Q: The target is a HigA2-like helix-turn-helix domain-containing protein from Nocardia, possibly just one domain of it: MSALDLKVRLQFATAIWDRISELELSGVEAAARLGCGSTEITRIKQQKVEGFSVSKLCEWAEKLRLDVDVVFTGPSTDAHAERRHA

The starting binder is an antibody Fv, numbered sequentially along each chain: VH: EVQLVQSGAEVKKPGDSLKISCKGSGYDVTKYFIGWVRQKPGKGLEWMGIIYPGNSNTRYSPSSLGQVSISVDKSISTAYLQWSSLKASDTAMYYCARPKGNDRRRWYRSPLKYWGQGTLVTVSS VL: QSVLTQPPSVSAAPGQKVTISCSGSNSNIGSNDVSWYQQLPETAPKLLIYENKYRPSGIPDRFSGSKSGTSATLGITGLQTGDEADYYCGTGDSSLKAMVFGTGTKVTVL

Predicted complex (target, then binder):
Amino acid sequence: MSALDLKVRLQFATAIWDRISELELSGVEAAARLGCGSTEITRIKQQKVEGFSVSKLCEWAEKLRLDVDVVFTGPSTDAHAERRHA
Amino acid sequence: EVQLVQSGAEVKKPGDSLKISCKGSGYDVTKYFIGWVRQKPGKGLEWMGIIYPGNSNTRYSPSSLGQVSISVDKSISTAYLQWSSLKASDTAMYYCARPKGNDRRRWYRSPLKYWGQGTLVTVSS
Amino acid sequence: QSVLTQPPSVSAAPGQKVTISCSGSNSNIGSNDVSWYQQLPETAPKLLIYENKYRPSGIPDRFSGSKSGTSATLGITGLQTGDEADYYCGTGDSSLKAMVFGTGTKVTVL
Repeated sequence: MSALDLKVRLQFATAIWDRISELELSGVEAAARLGCGSTEITRIKQQKVEGFSVSKLCEWAEKLRLDVDVVFTGPSTDAHAERRHA
Repeated sequence: EVQLVQSGAEVKKPGDSLKISCKGSGYDVTKYFIGWVRQKPGKGLEWMGIIYPGNSNTRYSPSSLGQVSISVDKSISTAYLQWSSLKASDTAMYYCARPKGNDRRRWYRSPLKYWGQGTLVTVSS
Repeated sequence: QSVLTQPPSVSAAPGQKVTISCSGSNSNIGSNDVSWYQQLPETAPKLLIYENKYRPSGIPDRFSGSKSGTSATLGITGLQTGDEADYYCGTGDSSLKAMVFGTGTKVTVL
């Protein structure tokens, strides 16, 4: 699994959990909404994403009515590291 | 456990002032809207308005605007509904209610999950 | 008075199914999610259905909801004497910037 793939999965898991919390869904309610088990909801909460494809996470985001836009911030450069040091 | 506990029943005369209360517990009161719903005798439910305790931002139904005041004292986790001069037509059961979830964009659109037990207000000569 | 219209009453024998309609407009049901509330005699309302069709934890699956266009429907199967109550639909109205409730339906178990 690439570093980018993992990063994307973690961002989806964070957003999905925040939305579950914002809608005040119990573990049972969230599992029913997403068509999954309570174990999967616990893994989302704990950011244990290795067992979830990006495609599955997208499906879940849609079921929670998350608006998702993909943004490319440009080429990877040392500029991000130098802003931290500048 | 989320709970909303309201003040006791009131018997009043036209022209009296009144302030009834709703105390929230079991959750962070500052992060969730709290609303008021009235039910006149033998009638249905009528949404009166809502307040966000975190910043006291308040909205009223058209029928309630200028007729009542909704406020909060977040230091004691308590919302209020207040009249300066009661009318006989104010006789009703008054419920406080909290939405399911804390999506601030959905303030009038969120379903009401938690309800107080109600405060019966009777206004008669 | 109310912008959401419901039948005044419905009735059926124990074990049967009832449906309750809720008729609104584009500014309310047509644009916003519907919730349903049960009010047992002498009690506060209780949320039965949110976002048109979902049940909060603890609501049995014999309660169901649906929405089409500017109308919503609550279904109750396996009707029990404990289901005798008033039932209200509710939704946001985007023109009023307020929540609105239906006129209410009394369910009687024969």

What is the site like?

A: Target D18, R19, S21, E22, L23, V28, E29 and R33 lie in helices, and E24, L25, S26 and R65 in loops. It is a highly charged surface with a few hydrophobic residues. All structures here, and all judgments of whether binding rises, falls or holds, are computed rather than measured. Each step is compared with the parent, the best design so far.

Q: If heavy-chain P99I were the only difference from the parent, would binding stay the same?

A: No, it is predicted to fall sharply. P99, in CDR-H3, only grazes target E24, yet with isoleucine no reliable pose emerges. Proline's rigid ring may shape the loop for its neighbours, R98 and K100, which form salt bridges with target E24 and E29 respectively.

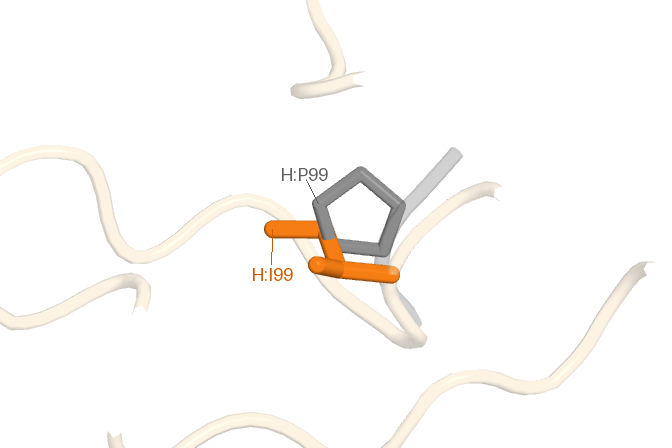
Heavy-chain P99I, with the old side chain gray and the new one orange; target residues, blue in these close-ups, are too distant to appear here. Each close-up shows one of several predicted models, with close polar atoms joined by dashes; the text counts only contacts that most of the models share.

Q: Does heavy-chain G101I improve binding, or is it a liability?

A: It is a major predicted liability. The backbone of G101, in CDR-H3, hydrogen-bonds to target E24, whereas the isoleucine variant has no dependable pose. A branched side chain probably crowds this close approach or disfavors a bend that glycine allows.

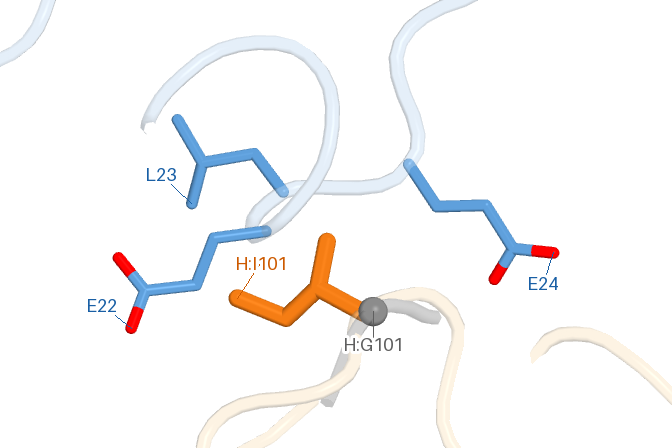
Heavy-chain G101I, laid onto the parent's pose, with target E22, L23 and E24.

Q: What happens to affinity when heavy-chain Y32H is introduced?

A: Predicted affinity holds steady, and the parent stays. Either ring at this CDR-H1 position just brushes target E24. Heavy-chain Y114 gains a hydrogen bond to that glutamate, without evident benefit.

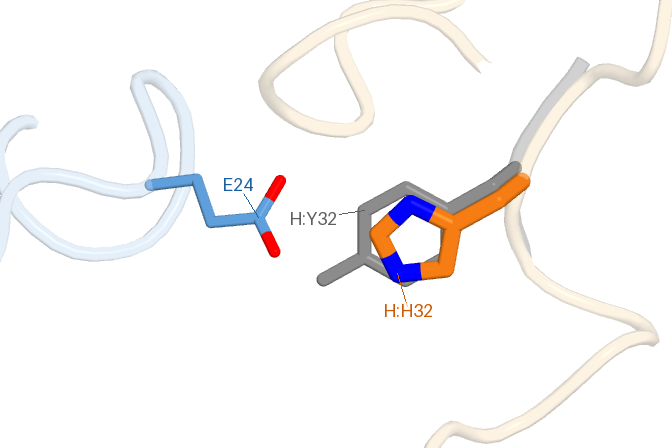
Heavy-chain Y32H beside target E24.

Q: If we make light-chain R55A, do we lose affinity?

A: No, modelled affinity is kept, though the replacement is not adopted. Arginine and alanine alike make only marginal contact from CDR-L2 with target E29, so the charge seems to contribute little. Heavy-chain K100 stops packing against target E24 at no apparent cost.

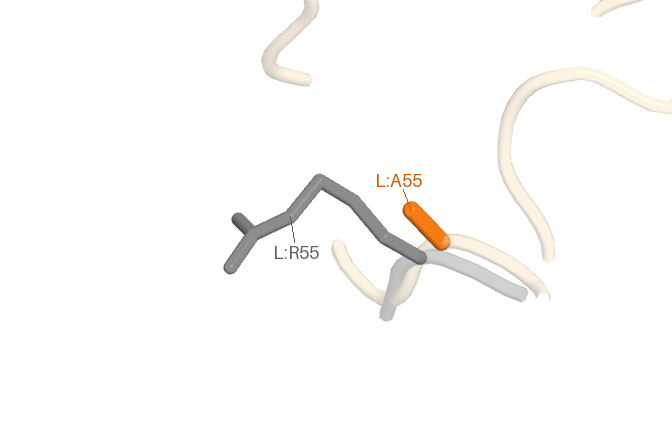
Light-chain R55A, with no target residue near enough to draw.

Q: Imagine a version differing from the parent only by light-chain P56A. How would its affinity compare?

A: It is expected to be far lower. P56 hardly meets target E29, but alanine leaves the complex without a convincing pose. The proline may brace CDR-L2 so that neighbouring S57 can hydrogen-bond to target S26 and E29.

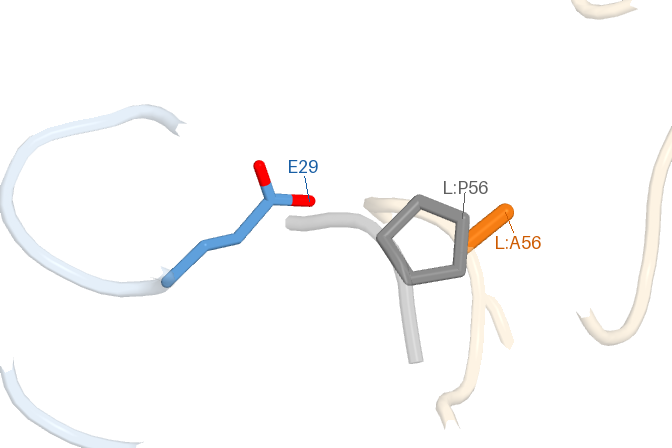
Light-chain P56A near target E29.

Q: With heavy-chain D103N as the only change, would binding remain the same?

A: No, predicted binding drops steeply. D103, in CDR-H3, forms a salt bridge with target R19 and packs against target E22 despite their like charges. Asparagine is similar in size but neutral, and gives no trustworthy pose. The attraction to R19 seems to outweigh any repulsion from E22.

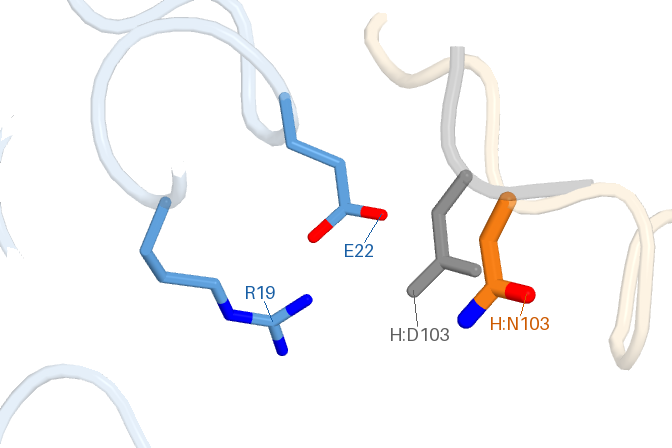
Heavy-chain D103N, laid onto the parent's pose, with target R19 and E22.

Q: Is heavy-chain N102R an improvement or a liability?

A: It improves predicted binding, and this design becomes the parent. The CDR-H3 residue keeps its backbone-to-backbone hydrogen bond with target E22 and now also packs against it. A long, positive side chain plausibly suits this acidic helix. The gain comes even though heavy-chain R105 loses its salt bridge to target E22 and heavy-chain K100 its packing on target E24.

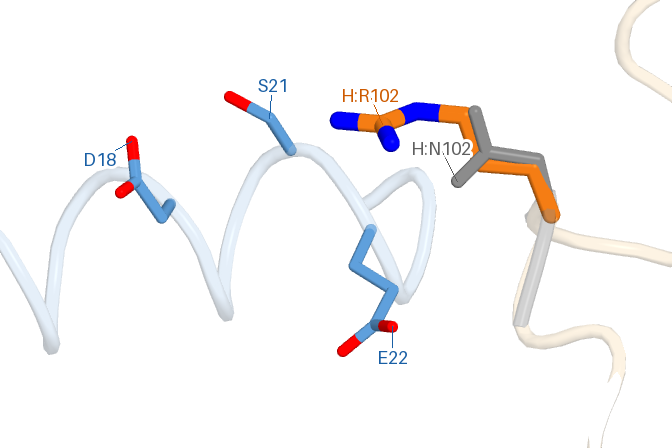
Heavy-chain N102R with target D18, S21 and E22.

Q: What does heavy-chain Y114R do to affinity?

A: Computed affinity falls. The CDR-H3 tyrosine only skims target E24, while arginine forms a salt bridge with it, so the contacts do not explain the loss. Perhaps the aromatic ring supports the base of the loop, and E24, already paired with heavy-chain R98, gains little from another partner.

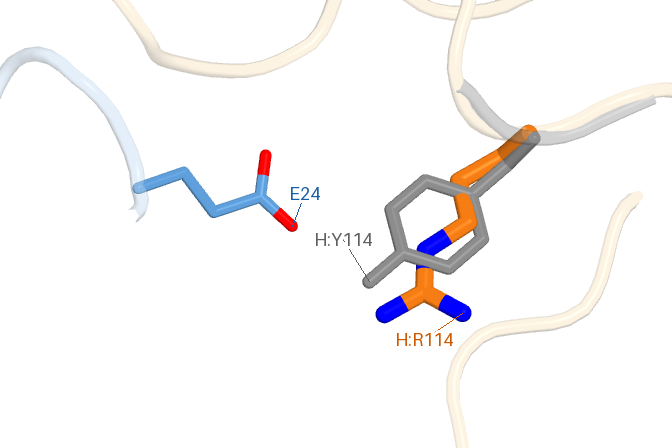
Heavy-chain Y114R beside target E24.

Q: Do we lose affinity with heavy-chain Y114D?

A: Yes, the predicted loss is large, and no credible pose remains. Aspartate also removes the ring and would put a negative charge near target E24, which may be why it fares worse than arginine. Tyrosine stays.

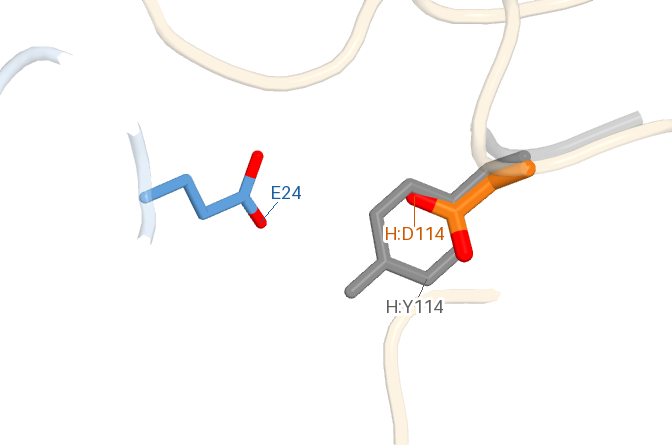
Heavy-chain Y114D beside target E24.

Q: How would a version differing only by light-chain S57D compare?

A: Its predicted affinity is higher, making it the new parent. Like serine, this CDR-L2 aspartate hydrogen-bonds to target S26 and, through its backbone, to target E29. It gives up serine's side-chain bond to E29 but packs against that residue. The packing, or a carboxylate accepting the bond from S26, may outweigh the nearby like charge.

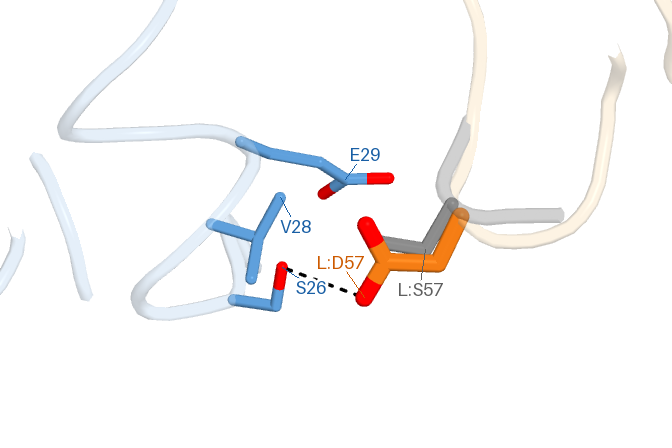
Light-chain S57D with target S26, V28 and E29.

Q: If heavy-chain S110G were the only difference, would binding be unchanged?

A: No, it is predicted to increase, and the replacement joins the parent. Neither residue makes lasting contact with the target, so the contacts offer no explanation. Glycine might let CDR-H3 settle into its bound shape more easily.

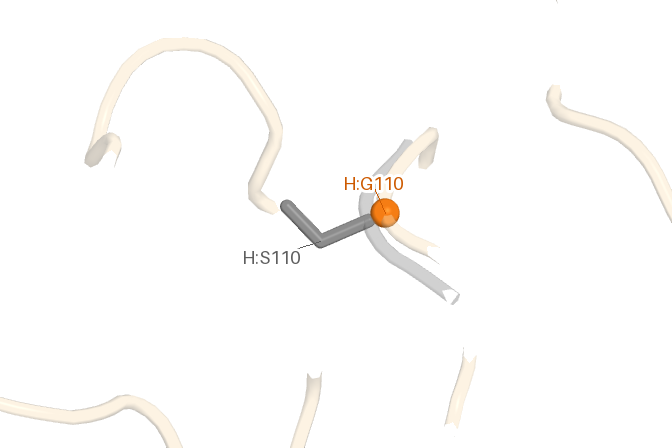
Heavy-chain S110G, with no target residue within drawing range.

Q: Does light-chain E51W help binding or hurt it?

A: It hurts predicted binding badly. E51, in CDR-L2, forms salt bridges with target R33 and R65. Tryptophan trades these for packing against target L23 and R33, and heavy-chain D103 stops packing on target E22. Bulk appears to be a poor substitute for an acid between these arginines.

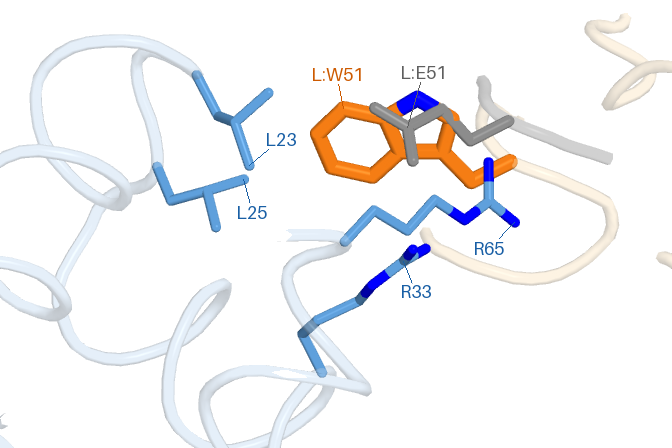
Light-chain E51W with target L23, L25, R33 and R65.

Q: What happens to affinity with light-chain P56Y?

A: Modelled affinity falls a long way. Tyrosine, like proline, scarcely reaches target E29, and heavy-chain K113 even gains a salt bridge to target E24, so the contacts do not account for it. Since small alanine and large tyrosine both fare poorly, proline's hold on the backbone is the likeliest explanation.

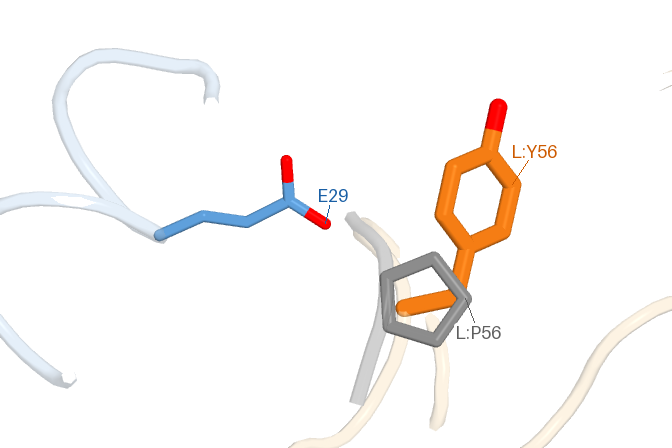
Light-chain P56Y near target E29.

Q: If we make heavy-chain R102K, do we lose affinity?

A: Yes, predicted affinity falls, so arginine stays. Lysine retains both the backbone hydrogen bond and the packing with target E22, leaving no obvious difference in contacts. Positive charge alone seems insufficient, and arginine's broad, flat guanidinium group may fit the helix better.

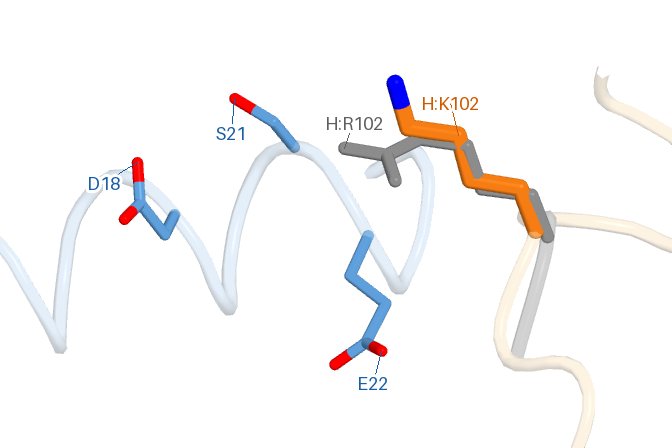
Heavy-chain R102K with target D18, S21 and E22.

Q: Imagine the parent with only light-chain D57E added. How would its affinity compare?

A: It is expected to be comparable, so aspartate is retained. Glutamate keeps the hydrogen bonds to target S26 and E29 and still lies against E29's like charge. Its extra length adds packing on target S26 and V28 without clear benefit, suggesting that either acid serves.

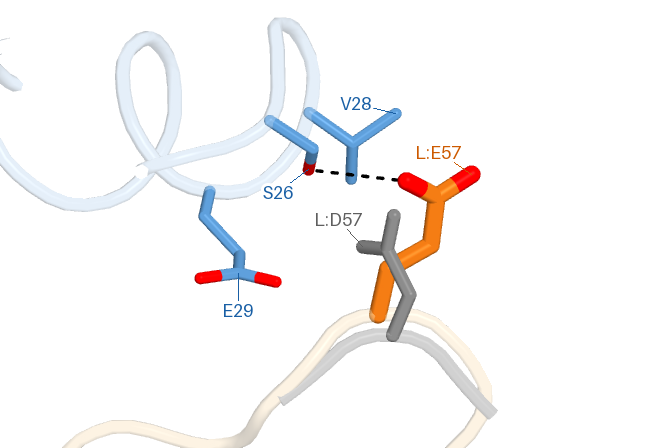
Light-chain D57E with target S26, V28 and E29.

Q: Which design comes out best overall?

A: The one carrying heavy-chain N102R+S110G and light-chain S57D. It is predicted to bind far better than the start, with moderate confidence in its interface. Its sequence is: VH: EVQLVQSGAEVKKPGDSLKISCKGSGYDVTKYFIGWVRQKPGKGLEWMGIIYPGNSNTRYSPSSLGQVSISVDKSISTAYLQWSSLKASDTAMYYCARPKGRDRRRWYRGPLKYWGQGTLVTVSS VL: QSVLTQPPSVSAAPGQKVTISCSGSNSNIGSNDVSWYQQLPETAPKLLIYENKYRPDGIPDRFSGSKSGTSATLGITGLQTGDEADYYCGTGDSSLKAMVFGTGTKVTVL

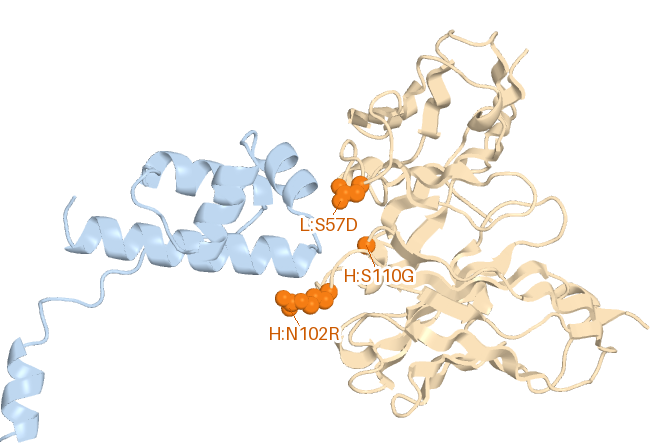
The whole final complex, with the target pale blue, the binder pale orange and the side chains that differ from the start as orange spheres.

Q: What does this target want from a binder?

A: The predictions favor matched charges on well-shaped loops. On the heavy chain, that means aspartate at 103 for target R19, arginine at 102 against target E22, and glycine at 101, whose backbone bonds to target E24. Heavy-chain R98 and K100 pair with target E24 and E29, though neither is tested by replacement.

On the light chain, they favor glutamate at 51 for target R33 and R65, and either acid at 57 for target S26. Light-chain D33 also pairs with target R65, while light-chain Y50 and Y54 pack against target L25 and R33, all three likewise untested.

Residues with little or no contact matter too: the predictions prefer heavy-chain P99, G110 and Y114 and light-chain P56, while tolerating heavy-chain Y32H and light-chain R55A. They argue against replacing those prolines, adding bulk at heavy-chain 101, removing the charge of heavy-chain D103 or light-chain E51, and counting on an extra salt bridge to raise predicted affinity.